The target was a TIGR00153 family protein from Gammaproteobacteria.

Target sequence: MGTGFLGIFASSPFKPLQAHMQTVQSASLALVDFIDAVFAENWSKAEEAYQSIAHLESQADAQKKDIRLHLPKSLFMPVSRSDLLSLLAAQDKIANKAKDISGILLGRRLKFPENVQDEYRAFLNCCCQTIEQAMLAVGAFDELLETGFKGHEVKLVENMILTLDTLEDESDKLQRKLRAKLYEHEEQLNPVDAIFLYEVIKWTGDLADRAQHAGHCLQLLVAR

Starting binder sequence: QSEIERDLKKLEVLARLFLILFDARSDLRELEDDVEDLIIEDEDNAEELAELAEAVESASKIIEILIDIIDVLIKAVIEEMRRQAREESGQ

Folding the sequences together gives this model.
């Protein structure tokens, strides 16, 4: 029973949200390791990386459920429960997507053609940078609460969200280049492999889209 | 060959269906969260919302079963195609 009652009054829901986003970022970093193993055709290491991603996704899901269960109906802060749950949902979808991407590639022992791999790595790295930026923005939100949403702290978070938007725009450009390059080699691919590879490109882009969405959820919280 | 073309068409259909079900599963996860939020926020309708939550959970279980079945079917078609390729190469 140690911290139950006092924890409710003494703790902020933003520390658990930050911990959740750190778990989510760890899943995206494990996805980079997974992709490196797939491209090296080291399927044993790919399976180990997948198990890491699946564990982190399960951990993020448990963190989400715990936050939802213990979040009070009325907060003592100038933020709404609904806005916090929207942020949490946006964060959690990133981990779900990382697991889906790695699961499809591992289950079919599927990899991008060698001449497309550098473009996919650049695209994935940009998506992971977008996730990292979202994590930094979520982490900065605690400071906003301590200062009572003062103008310079609000501007700091808004600038972090502008950086997020720039990174997501770059990921969109890299996605278009990657799709175009895969299309140049499409006739050399098994049609089923092509279907799944185009979907993996879309799902990878969703990582950045979901990170940007989390930033916009924060923007709404700040604007209140 | 005609049989190879049929097998490739089967794989195409199964792959597209697999991906549709993956998207549906993602949507059902989001819906589960939304229904849980409504139960917390709307005490007057909590019993009806709990029935909805059970329906969403049942749909999720059905989607998972379908994903598993289609995955098995995709693997079976791929293995049959590999067997046929070995026979044509004289293995």

All structures and outcomes here are computed predictions of the interface, and none was checked by experiment.

The first variant combined F22K and I40G in the binder's first helix. F22 had rested against target D100, I104 and W203, while I40 lay against target K73 and hydrogen-bonded to it through the backbone. The variant was inferior by the score to the starting design, which remained the baseline. It could not be placed reliably on the target, so lost packing was only a possible explanation.

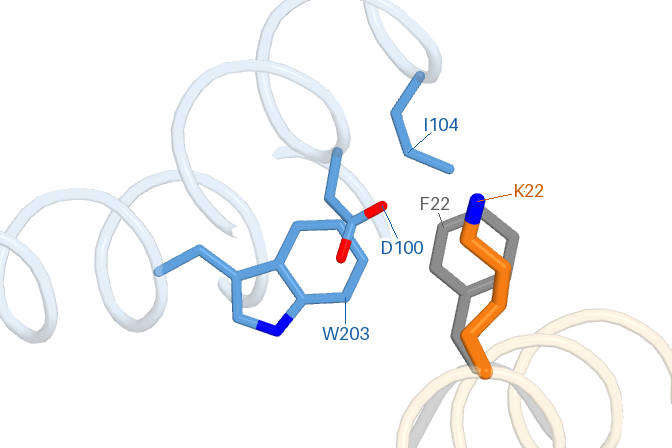
F22K beside target D100, I104 and W203, with the old side chain in gray, the new one in orange and target residues in blue. Here and below, any dashes link polar atoms that lie close in one sampled model; the text goes by what most predictions agree on, which may be fewer bonds.

F22L put a smaller hydrophobic residue at the same site, and E43T replaced a binder loop glutamate that had formed a salt bridge with target K73. The score rated this pair inferior to the baseline. No dependable binding mode emerged, and the effects of the two mutations could not be separated.

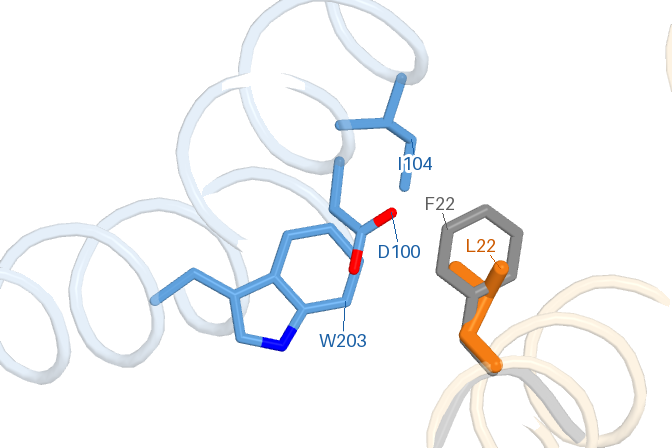
F22L with target D100, I104 and W203.

A15Y and F18G altered the first helix, where A15 had touched target F196, and F18 had touched target I104 and F196. The result was inferior by the score, and the binder's position was uncertain. Tyrosine may have crowded a site suited to alanine, or glycine may have destabilized the helix.

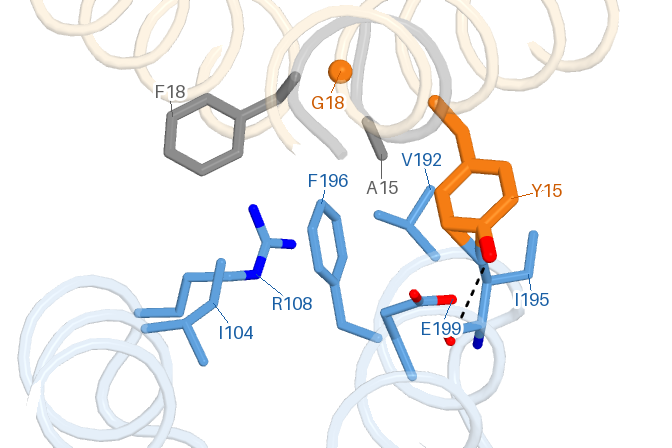
A15Y and F18G among target I104, R108, V192, I195, F196 and E199.

E12K reversed the charge of a first-helix residue lying against target I195, while E43I removed the loop charge paired with target K73. By the score, the variant was inferior. Both mutations made the binder less negative, but without a trustworthy model of the complex, no contact could explain the result.

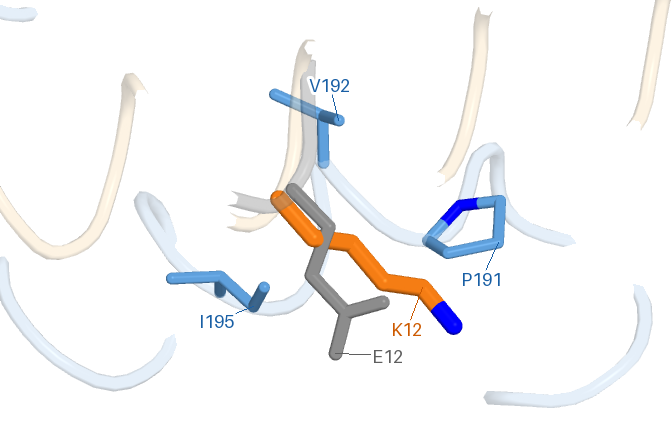
E12K near target P191, V192 and I195.

In the binder's second helix, I74W enlarged a residue that had leaned on target R108, and K75N shortened one that had grazed target G107. This variant proved inferior by the score, leaving the starting design as the baseline. Its placement was unresolved, so crowding by tryptophan remained conjecture.

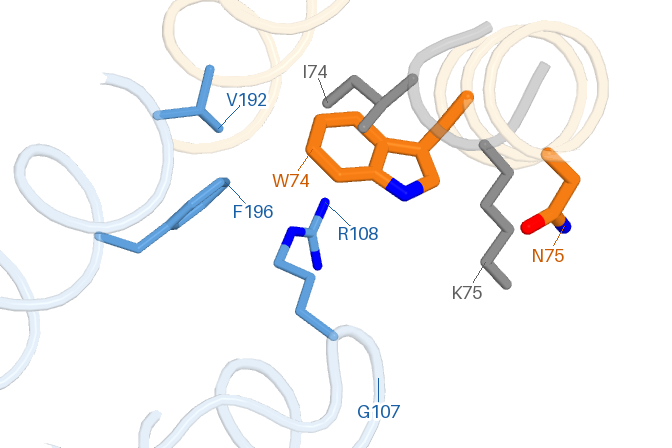
I74W and K75N with target G107, R108, V192 and F196.

R16Y and I40Y introduced tyrosines into the first helix, where R16 had contacted target I195 and I40 had contacted target K73. The variant was superior by the score and became the baseline. Y16 stayed against I195. Y40 kept the contacts of isoleucine, added hydrogen bonds to the backbone of target L71 and K73, and reached target R81. A ring bearing a hydroxyl plausibly suited this loop's exposed backbone, although removing a charge beside hydrophobic I195 may also have helped.

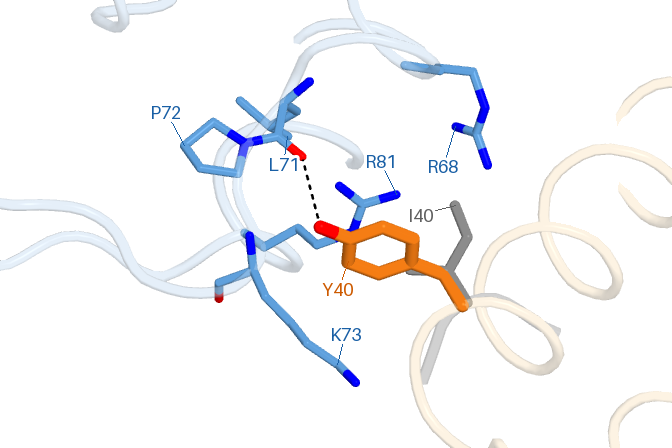
I40Y with target R68, L71, P72, K73 and R81.

Y40V then replaced the tyrosine that engaged target L71, K73 and R81, and E43P replaced the loop's salt-bridge partner for K73. The score was about level with the baseline, which was retained. V40 touched only R81, and P43 made no persistent contact. Unless the mutations offset each other, the lost polar contacts mattered little, which cautioned against crediting the earlier gain to Y40 alone.

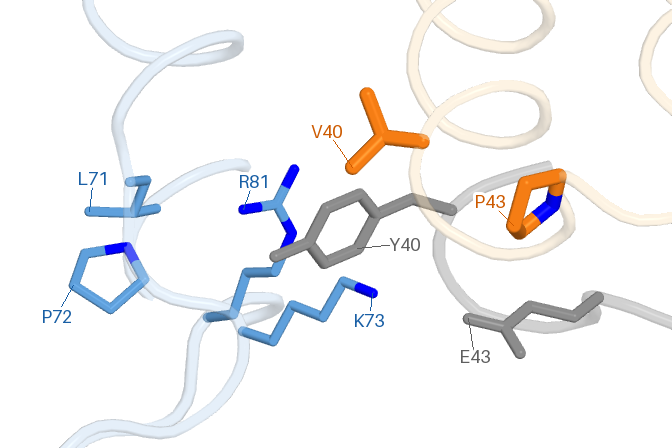
Y40V and E43P beside target L71, P72, K73 and R81.

L11A and E12M changed neighbors in the first helix that had rested on target V192 and I195, respectively. Far superior by the score, this variant became the baseline. A11 only brushed V192, M12 lay across target P191 and I195, and binder E41 gained a salt bridge with target R81. Methionine probably matched this nonpolar patch better than a charged residue did, though the smaller residue at position 11 could also have improved the fit.

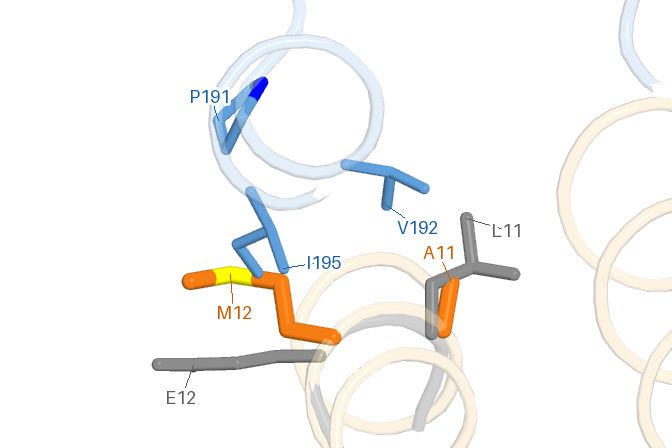
E12M and L11A with target P191, V192 and I195.

F22K was tested on this baseline together with E43D. F22 still covered target D100, I104 and W203, whereas E43 now only skimmed target K73. The score was essentially unchanged, and neither mutation was kept. K22 formed a salt bridge with D100, and D43 had no lasting contact. Binder Y40 lost its backbone hydrogen bond to K73, and binder E41 its bridge to target R81. The new charge pair may have compensated for lost aromatic packing; the earlier result with F22K could have reflected I40G or the different baseline.

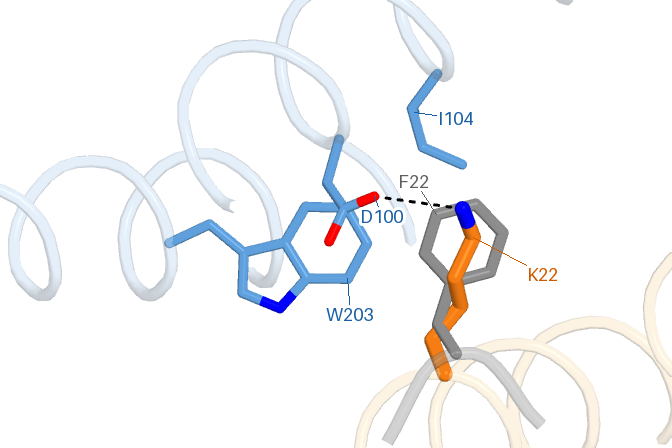
F22K shown with target D100, I104 and W203.

D33S and D71T each removed a carboxylate. In the first helix, D33 had formed a salt bridge with target K64 and met target R68 through packing and a backbone hydrogen bond; in the second, D71 had only marginal contact with target R108. The variant was far inferior by the score. S33 hydrogen-bonded to R68 but lacked the K64 bridge, and T71 made no stable contact. Binder F22 also left target I104, and binder Y40 lost its backbone bond to target K73. Loss of negative charge beside K64 and R68 was the likeliest cause, although D33S was not tested alone.

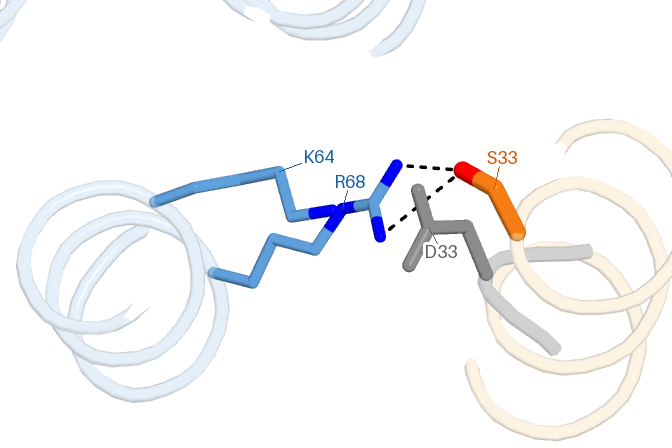
D33S with target K64 and R68.

F18L and E30D shortened two first-helix side chains. F18 had contacted target I104 and F196, and E30 had lain along target K93 in a salt bridge. The score placed this variant superior to the baseline, and both mutations were carried forward. L18 retained only F196, D30 kept the salt bridge without the packing, and the bridge from binder E41 to target R81 disappeared. Both positions preserved their chemical character, but the contacts did not explain the gain.

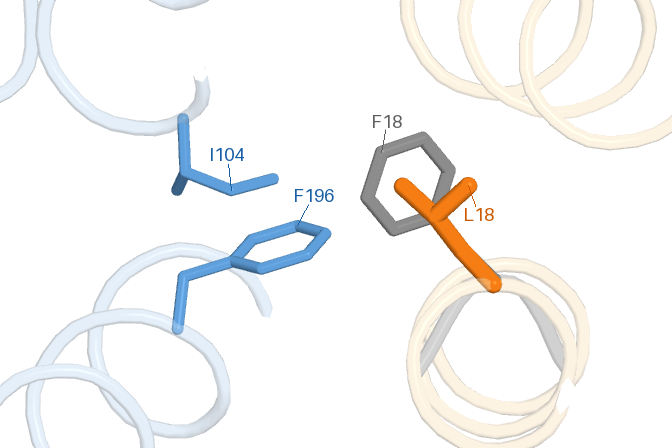
F18L with target I104 and F196.

D33Y put an aromatic ring in place of the aspartate engaging target K64 and R68, while I74H replaced a second-helix residue in light contact with target R108, V192 and F196. The pair came out far inferior by the score. Y33 lay against K64 and hydrogen-bonded to target D92, and H74 hydrogen-bonded to R108 and touched F196. Binder L18, L19 and F22 lost their packing against target F196, W203 and D100, respectively. This again suggested a need for an acid at position 33, although either new ring might have displaced the first helix.

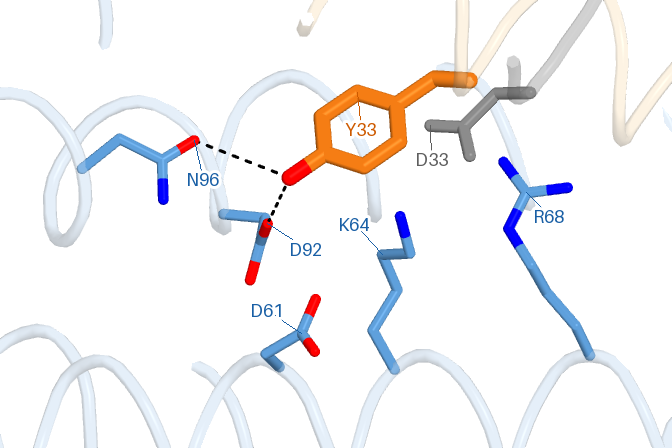
D33Y among target D61, K64, R68, D92 and N96.

S2T and G90A altered loop residues near the binder's termini, neither in regular contact with the target. The variant was comparable to the baseline by the score and was not adopted. The new residues also made no sustained contact, which probably explained the outcome, although binder I78 lost its packing against target V192.

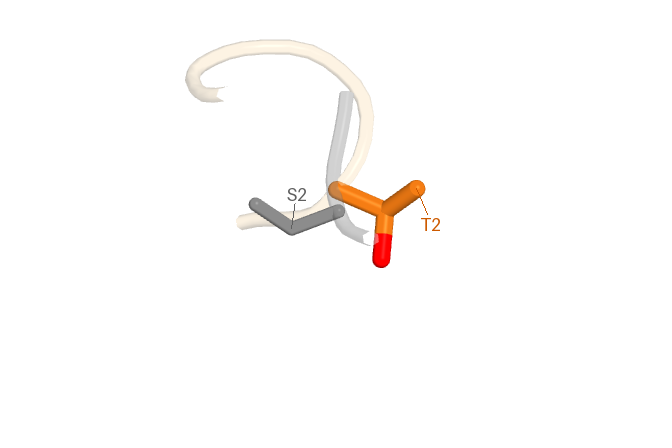
S2T, with no target residue near enough to be drawn.

L19Y enlarged a first-helix leucine seated against target F196, E199 and W203, and K75F replaced a second-helix lysine that by then hydrogen-bonded to the backbone of target G107. By the score, the result was far inferior. Y19 kept the leucine's partners and added target I195, whereas F75 had no consistent contact. Binder A15 lost I195, binder I74 gained F196, and binder D23 was no longer close to the like-charged E199. Tyrosine may have wedged the helix out of position, or the lost G107 bond may have outweighed the apparent gains.

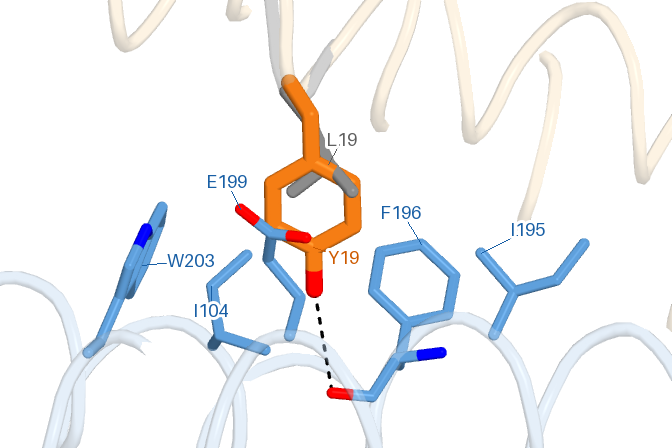
L19Y with target I104, I195, F196, E199 and W203.

L8S and R25N placed small polar residues in the first helix, where L8 had rested on target P191 and R25 had formed a salt bridge with target D100. This variant was far inferior to the baseline by the score. Neither S8 nor N25 held a contact with the target. Both were probably too short to replace the original interactions, and either loss could have driven the decline.

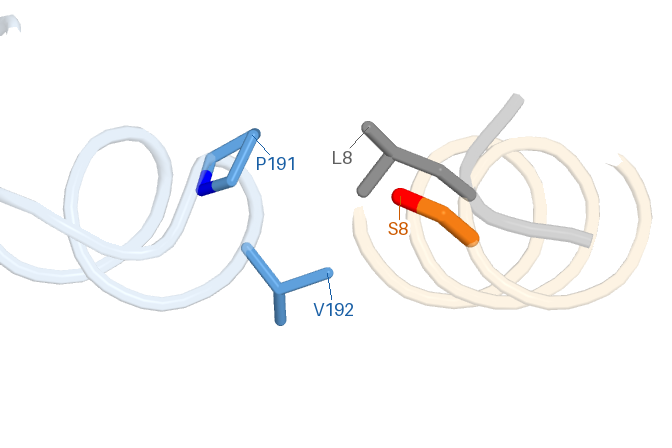
L8S near target P191 and V192.

The best design overall carried L11A, E12M, R16Y, F18L, E30D and I40Y. It was far superior to the starting design by the score, and its interface was predicted with confidence.

Final binder sequence: QSEIERDLKKAMVLAYLLLILFDARSDLRDLEDDVEDLIYEDEDNAEELAELAEAVESASKIIEILIDIIDVLIKAVIEEMRRQAREESGQ

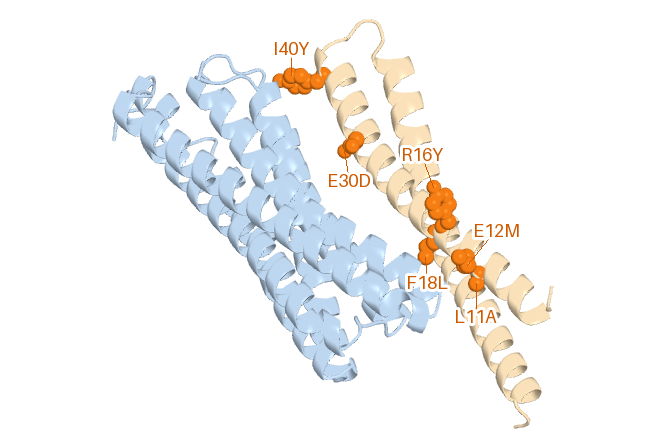
The whole final complex, with the target in pale blue, the binder in pale orange and side chains that differ from the start as orange spheres.

Taken together, the predictions favored a first helix with a hydrophobic stretch followed by a charged one. Binder L8, M12, A15, L18 and L19 covered the target surface formed by P191, I195, F196 and W203, which appeared to suit small or medium nonpolar side chains. The largest gain came with alanine at 11 and methionine at 12 together. Binder position 22 accepted phenylalanine or, in one context, lysine paired with target D100.

In the charged stretch, the favored design paired binder R25 with target D100, binder D30 with target K93, and binder D33, E36 and D37 with the target's basic K64, R68 and R81 patch; positions 36 and 37 were never varied. Tyrosines at binder positions 16 and 40 were favored as a pair, although valine at 40 and changes at 43 were tolerated on later baselines. From the second helix, D71, K75 and I78 met target R108, G107 and V192, respectively.

The predictions most strongly disfavored variants that removed the aspartate at binder position 33, shortened L8 and R25 together, or put aromatics at both 19 and 75. Variants with glycine at 18 or 40, tyrosine at 15, lysine at 12, leucine at 22 or a ring at 74 were also inferior. Because every mutation was tested with a partner, these preferences for individual positions remained inferences.